# Reading an antibody interface with UPF0235 protein E3J66_05750, swap by swap

The target was UPF0235 protein E3J66_05750: MKIEVKVKPNSKTEEVSQEGDSLMVKVKQPPKEGRANQAVIRLLAQHFGVPQSQVTILSGLRNKNKIIEVLER

The starting antibody Fv, numbered sequentially along each chain, was: VH: QVQLVQSGAEVKKPGASVKVSCKASGYTFTISAMHWVRQAPGQGLEWMGYINPSIGATKYAQNFQDRVTMTRDTSISTAYMELSRLRSDDTAVYYCARFPPISIPKYGFFYWGQGTTVTVSS VL: DIVMSQSPSSLSASVGDRVTITCKSSQSLSNDPDFDAALAWYQQKPGKSPKLLIYWADSLASGVPDRFSGSGSGTDFTLTISSLQPEDFATYYCQQGFEDFTFGQGTKLEIK

Computed backbone of the complex, before any changes:
Amino acid sequence: MKIEVKVKPNSKTEEVSQEGDSLMVKVKQPPKEGRANQAVIRLLAQHFGVPQSQVTILSGLRNKNKIIEVLER
Amino acid sequence: QVQLVQSGAEVKKPGASVKVSCKASGYTFTISAMHWVRQAPGQGLEWMGYINPSIGATKYAQNFQDRVTMTRDTSISTAYMELSRLRSDDTAVYYCARFPPISIPKYGFFYWGQGTTVTVSS
Amino acid sequence: DIVMSQSPSSLSASVGDRVTITCKSSQSLSNDPDFDAALAWYQQKPGKSPKLLIYWADSLASGVPDRFSGSGSGTDFTLTISSLQPEDFATYYCQQGFEDFTFGQGTKLEIK
Repeated sequence: MKIEVKVKPNSKTEEVSQEGDSLMVKVKQPPKEGRANQAVIRLLAQHFGVPQSQVTILSGLRNKNKIIEVLER
Repeated sequence: QVQLVQSGAEVKKPGASVKVSCKASGYTFTISAMHWVRQAPGQGLEWMGYINPSIGATKYAQNFQDRVTMTRDTSISTAYMELSRLRSDDTAVYYCARFPPISIPKYGFFYWGQGTTVTVSS
Repeated sequence: DIVMSQSPSSLSASVGDRVTITCKSSQSLSNDPDFDAALAWYQQKPGKSPKLLIYWADSLASGVPDRFSGSGSGTDFTLTISSLQPEDFATYYCQQGFEDFTFGQGTKLEIK
């Protein structure tokens, strides 16, 4: 399934919450050099209870607004 | 309070199929995957696969790919694991298991069913 | 497939001992060495469902006594019990969650 995600980096807390039709994902990591992206993958893998390999960023690698695929394979 | 309650023990003959149910309560059924893990007598834990309850997508461990089917009924918050062409070495306790919600930050099987004993004998 | 190897397969120890169990994966359990590995530890007593002890290699699950600790990164991981108690007699499993969910073969801990 494909989901729209809004990322808030440099957060004091880690969080996944529903915001309208998208998920808000707060990570502690800065938005630099893929650090925030890896944290987003780990939080969503926990949220959906799936292996990290089942969470893929399809678009928005350098953008706070991302399209993420879960469970495609 | 989160609970995973499984169906009762089963005795089967070789070549038959078994279908084990797992009813979830106290936790949103559709967000997190439901996993199945078995344990033969005196042996270790063996992961069998999972189902995503919202869309019904599954992933099976290679050893079970051709014999296992995982399904769910979202209207009754229940997941099912069916194992076909049973052999004596399929004798085991079968568990369902889940991750907790994100508000309890744990990447692992925090919730387990009580287990369902399946005995395969002639 | 990621293979998980535990060592030792069994051990005996006395109450109060420090116990160490190791787990080795056939490949790294993290894409980035700065991020926690997808590695968990479970305790199982006879006739009971497994209990999650440690997740992300070193994070203690709620309700687990602080005598339990986890460490390691990459492919090499350790569970430590700092002062063994009678209730710690059990079998211990490591598990990876990077690609599928593979368990180690288990370590049976017996109290002398």

Every structure and outcome here came from a computer prediction, and none was measured at the bench.

## The hydrophobic contacts from target A45 to Q52

The first mutant, heavy I31T, performed about the same in silico as the starting design, which remained the reference for comparison. In CDR-H1, heavy I31 had rested against target H47, and threonine did likewise. Both side chains branch at the beta carbon, so the smaller, more polar one probably offered enough of the same shape.

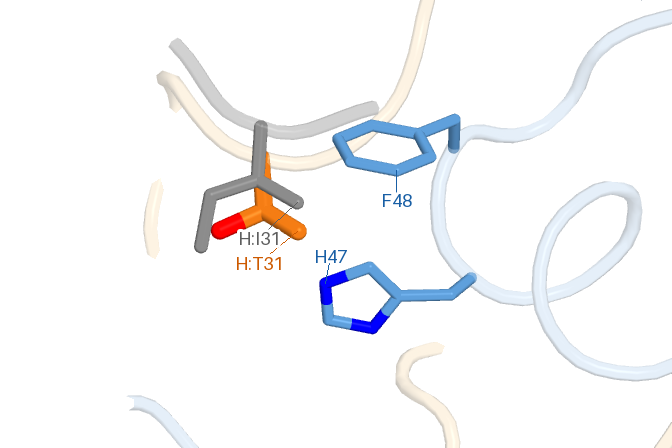
Heavy I31T is shown near target H47 and F48, with the old side chain in gray, the new one in orange and target residues in blue. Each close-up shows one of several predicted models, with close polar atoms joined by dashes; a bond that most other predictions lack is treated as absent in the text.

Light F101R, in CDR-L3, was a far poorer predicted binder than the reference and was dropped. The phenylalanine had covered target V50 and P51, two nonpolar residues well suited to an aromatic ring. The mutant could not be placed reliably on the target, so its contacts were unknown, but burying a charge against that patch would plausibly be costly.

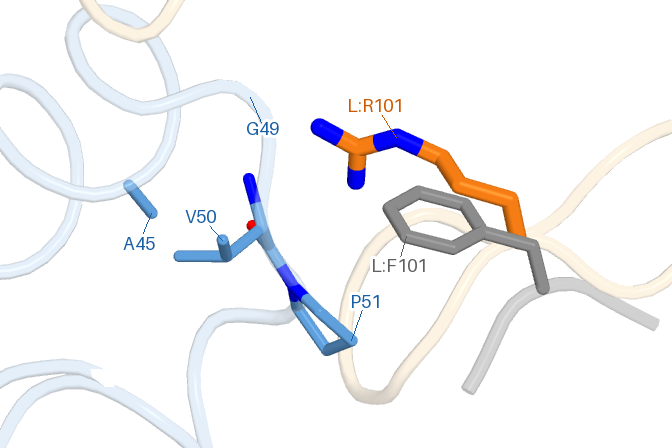
Light F101R is laid onto the reference pose beside target A45, G49, V50 and P51.

The CDR-H3 swap heavy F99L underperformed badly in silico, leaving the reference unchanged. The original ring had lain against target Q46 and G49, whereas the leucine mutant gave no trustworthy binding arrangement. Glycine leaves the backbone exposed, and a flat ring may cover such a surface better than a shorter, branched side chain can.

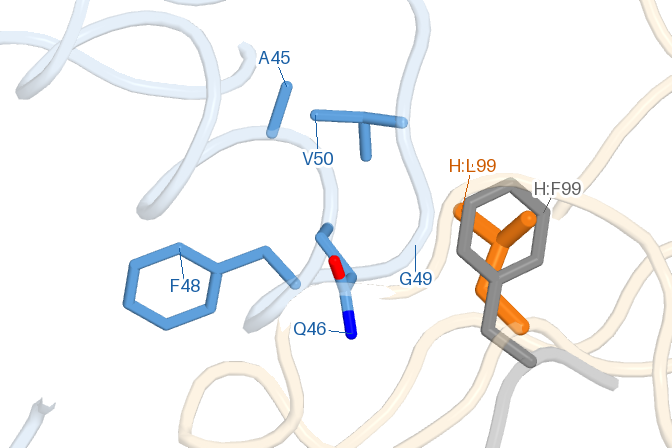
Heavy F99L is overlaid on the reference pose with target A45, Q46, F48, G49 and V50.

Heavy Y107F, also in CDR-H3, was predicted to destabilize the complex severely and was not kept. The tyrosine had packed against target A45 and Q46 while hydrogen bonding to the backbone of target V50 and Q52. With phenylalanine, the placement of the antibody became uncertain. Since the two residues differ only by a hydroxyl, those hydrogen bonds were the likely loss.

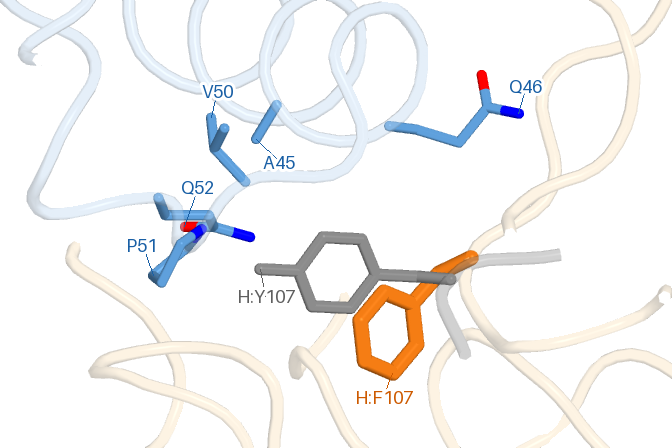
Heavy Y107F appears with target A45, Q46, V50, P51 and Q52.

## The helix face and the target's chain ends

Light D36P, in CDR-L1, outperformed the reference in silico and took its place. The aspartate had hydrogen bonded to target R42 through its backbone. Proline made no consistent target contact in this mutant, but nearby light D32 came to rest on target Q38. Proline restricts backbone motion, so the gain may have come from a better loop shape.

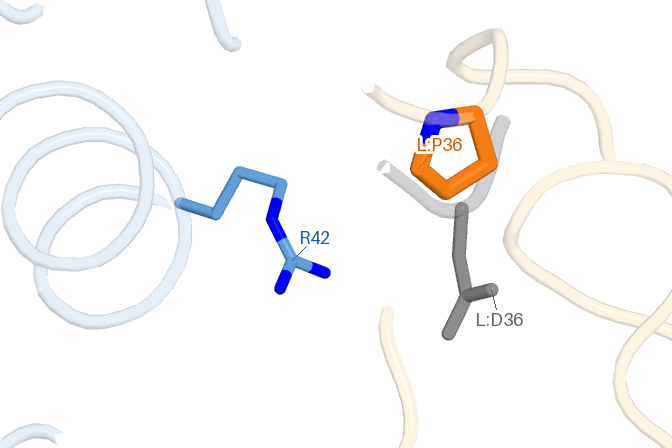
Light D36P is shown next to target R42.

On that new background, heavy Y107H gave a much poorer predicted binder and was discarded. Histidine only grazed target Q46, without the tyrosine's packing on target A45 or its bonds to the target backbone. Heavy I55 also lost touch with target M1, as did light D32 with target Q38. Histidine can form hydrogen bonds, but it was probably too short to reach the same partners.

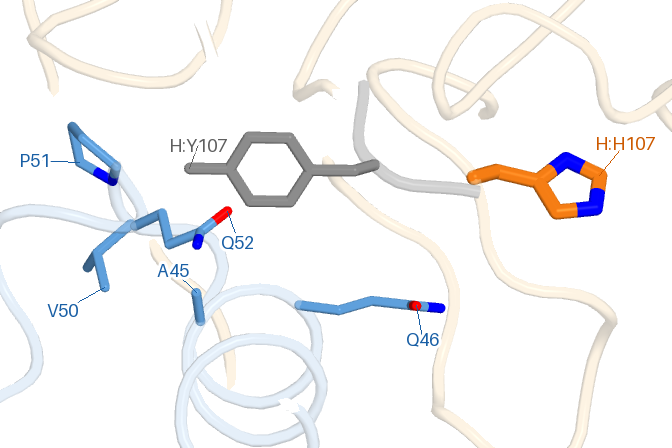
Heavy Y107H is drawn among target A45, Q46, V50, P51 and Q52.

In CDR-H2, heavy I55S was predicted to stabilize the complex, and it joined light D36P in the reference. Isoleucine had leaned on target M1, while serine hydrogen bonded to target E72, near the other end of the chain. Heavy N52 also bonded to target E72, heavy A57 packed against it, and heavy K59 met target R73, although light D32 left target Q38. A small polar side chain seemed to let this loop settle against the target's charged tail.

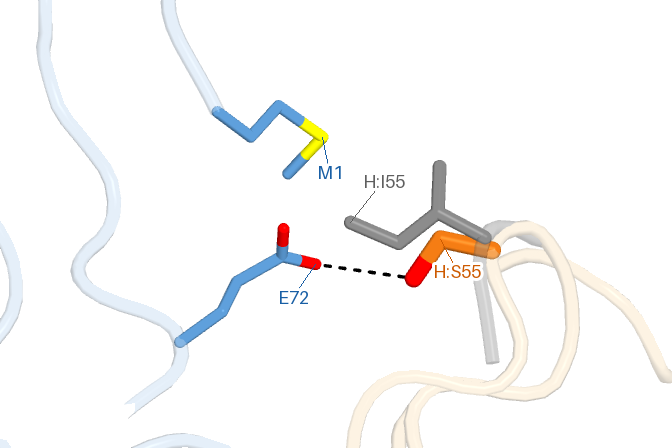
Heavy I55S is pictured with target M1 and E72.

## The loops around target Q46 to S53

Heavy Y107I fell far short of the reference in silico and was set aside. Where tyrosine had linked target A45 and Q46 with the backbone of target V50 and Q52, isoleucine yielded no dependable model of the complex. It has neither the ring nor the hydroxyl, which suggested that hydrophobic bulk alone could not serve here.

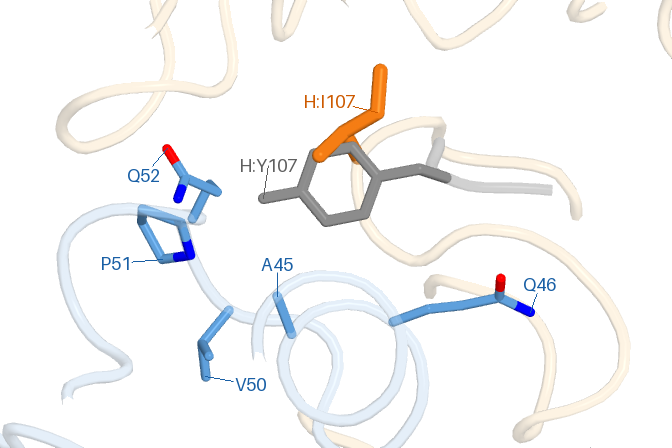
Heavy Y107I is laid onto the reference pose near target A45, Q46, V50, P51 and Q52.

The next mutant, heavy P101Q in CDR-H3, was a far poorer predicted binder, so the proline stayed. Its backbone had hydrogen bonded to target Q46, whereas glutamine held no lasting contact. Next door, heavy I102 lost its packing on target V16, L43 and Q46. New contacts with target Q46 from light W56 and the backbone of heavy Y107 did not compensate. The proline probably held the loop in a shape that presented heavy I102 to the target.

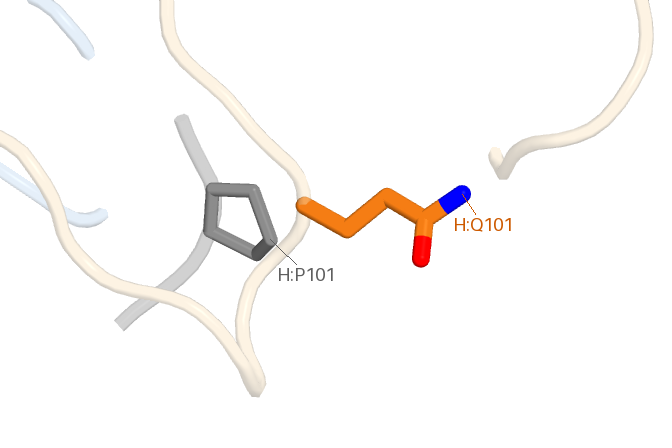
Heavy P101Q is shown with no target residue close enough to be drawn.

Light E99L, in CDR-L3, greatly underperformed in silico and was not carried forward. Glutamate and leucine alike only brushed target P51 and S53, and the one contact lost was on the other chain, between heavy K59 and target R73. The contacts did not explain so large a drop.

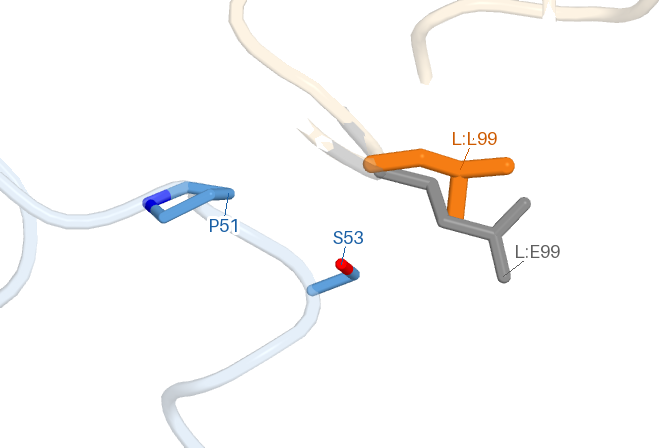
Light E99L appears beside target P51 and S53.

With heavy S32I in CDR-H1, the complex was predicted to be much less stable, and the reference stood. Serine had only skimmed target H47, F48 and G49, while isoleucine pressed against the last two. Heavy K59 moved from target R73 to Q54, light D34 formed a salt bridge with target R35, and light F35 reached target Q29. Meanwhile, heavy I102 lost target L43, and heavy I104 lost its backbone bond to target Q46. The extra bulk may have shifted the whole antibody, gaining peripheral contacts at the expense of CDR-H3.

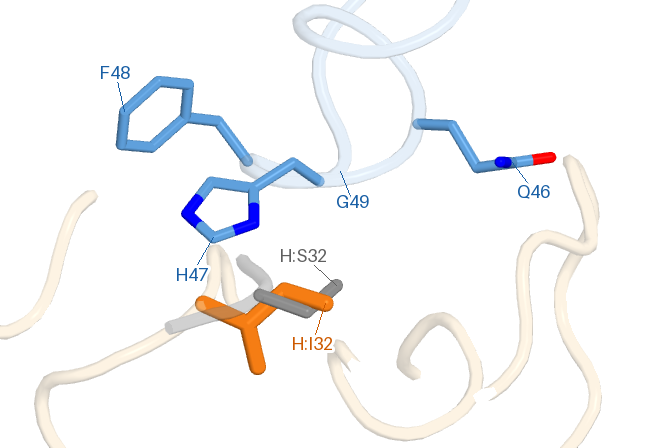
Heavy S32I is drawn with target Q46, H47, F48 and G49.

Light F101D was predicted to destabilize the complex sharply and was dropped. The phenylalanine had sat on target V50 and P51, and with aspartate no reliable placement emerged. Side chains of either charge had now fared badly here, pointing to a need for nonpolar cover over this patch.

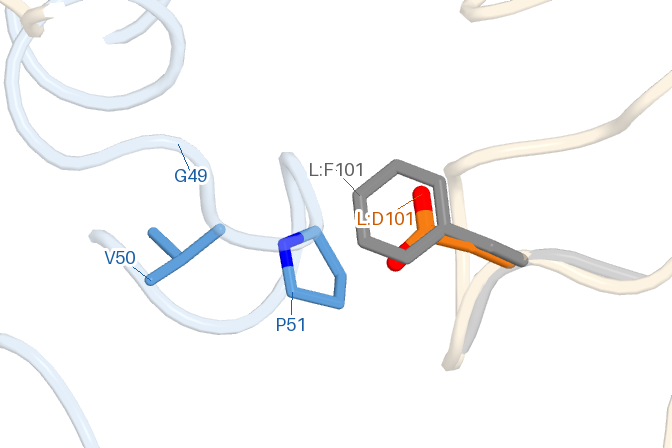
Light F101D is overlaid on the reference pose by target G49, V50 and P51.

## CDR-H3 and CDR-L1 along the helix

Heavy K106G, in CDR-H3, made a better predicted binder and became the reference. Lysine and glycine both hydrogen bonded to target Q46 through the backbone, so removing the side chain cost no direct contact. Elsewhere, heavy Y50 gained a hydrogen bond to target Q54, heavy I102 reached target E14, and light F35 packed against target I41. Glycine's flexibility, or the removal of a long charged side chain, may have allowed a closer fit.

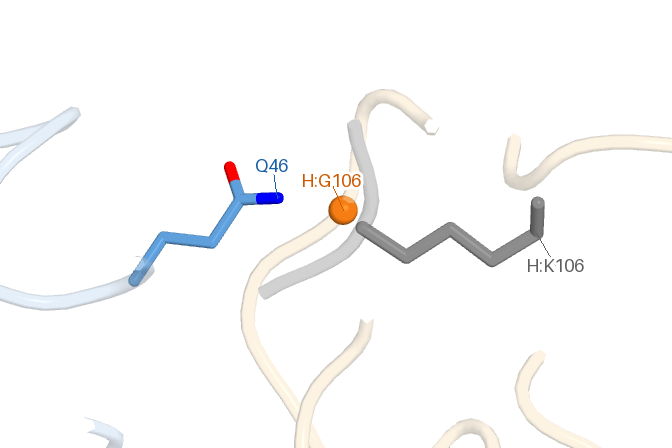
Heavy K106G is shown alongside target Q46.

Light F35I, in CDR-L1, left predicted binding essentially unchanged, and the reference kept its phenylalanine. Both residues packed against target Q38, I41, R42 and Q52. The mutant added a hydrogen bond from light N31 to target Q52 and a contact from light D34 to target Q38, with no clear benefit. A large hydrophobic side chain appeared sufficient here, even without a ring.

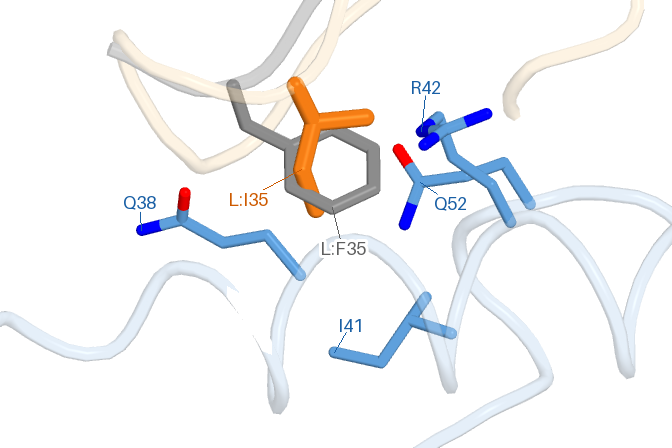
Light F35I is pictured with target Q38, I41, R42 and Q52.

Heavy Y107L underperformed the reference in silico by a wide margin and was not kept. Leucine still touched target Q46 but gave up target A45 and the bonds to the backbone of target V50 and Q52. Heavy I102 also lost target E15, and light F35 lost target I41. As with phenylalanine, histidine and isoleucine, the likely problem was the absence of a hydroxyl held at tyrosine's reach.

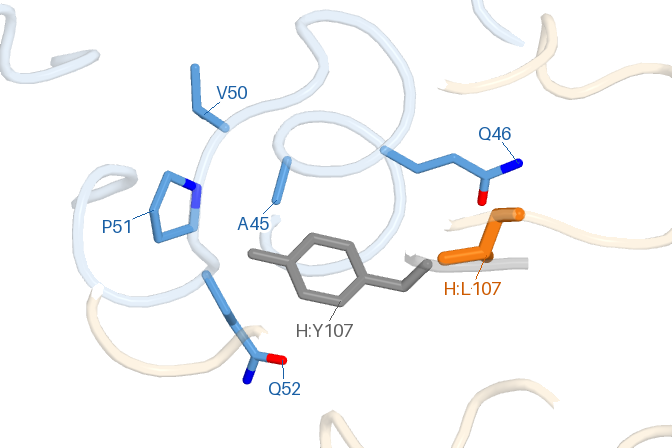
Heavy Y107L appears near target A45, Q46, V50, P51 and Q52.

## The interface as a whole

The best design of the series combined light D36P, heavy I55S and heavy K106G, and it was a far better predicted binder than the start.

Its sequence was: VH: QVQLVQSGAEVKKPGASVKVSCKASGYTFTISAMHWVRQAPGQGLEWMGYINPSSGATKYAQNFQDRVTMTRDTSISTAYMELSRLRSDDTAVYYCARFPPISIPGYGFFYWGQGTTVTVSS VL: DIVMSQSPSSLSASVGDRVTITCKSSQSLSNDPDFPAALAWYQQKPGKSPKLLIYWADSLASGVPDRFSGSGSGTDFTLTISSLQPEDFATYYCQQGFEDFTFGQGTKLEIK

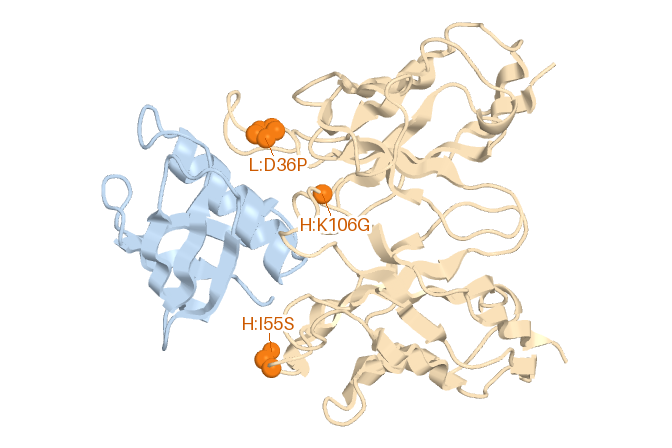
The final complex is shown with the target in pale blue, the binder in pale orange and the side chains that differ from the start as orange spheres.

The predictions favored a binder that wrapped CDR-H3 around target Q46. In the final model, the backbones of heavy P100, P101, I104 and G106 all hydrogen bonded to that residue, while heavy I102 lay between the target's helix and its E14 to V16 stretch. Further hydrogen bonds tied heavy A33 and H35 to the backbone of target F48 and G49, and light G97 and F98 to that of target Q52 and S53, though no swap tested these.

The preferred side chains at the center were aromatic: tyrosine at heavy 107 to bond to the target backbone, phenylalanine at heavy 99 over target Q46 and G49, and phenylalanine at light 101 over target V50 and P51. Around them, the predictions favored glycine at heavy 106, proline at light 36, which ended up against target R42, and a small polar serine at heavy 55. That serine's own hydrogen bond was absent from the final model, but heavy A57 and K59 stayed on target E72 and R73. Heavy 31 tolerated threonine, and light 35 tolerated isoleucine.

The changes to avoid, by these predictions, were charge at light 101, extra bulk at heavy 32, leucine at heavy 99 or light 99, and loss of the proline at heavy 101 or the tyrosine at heavy 107.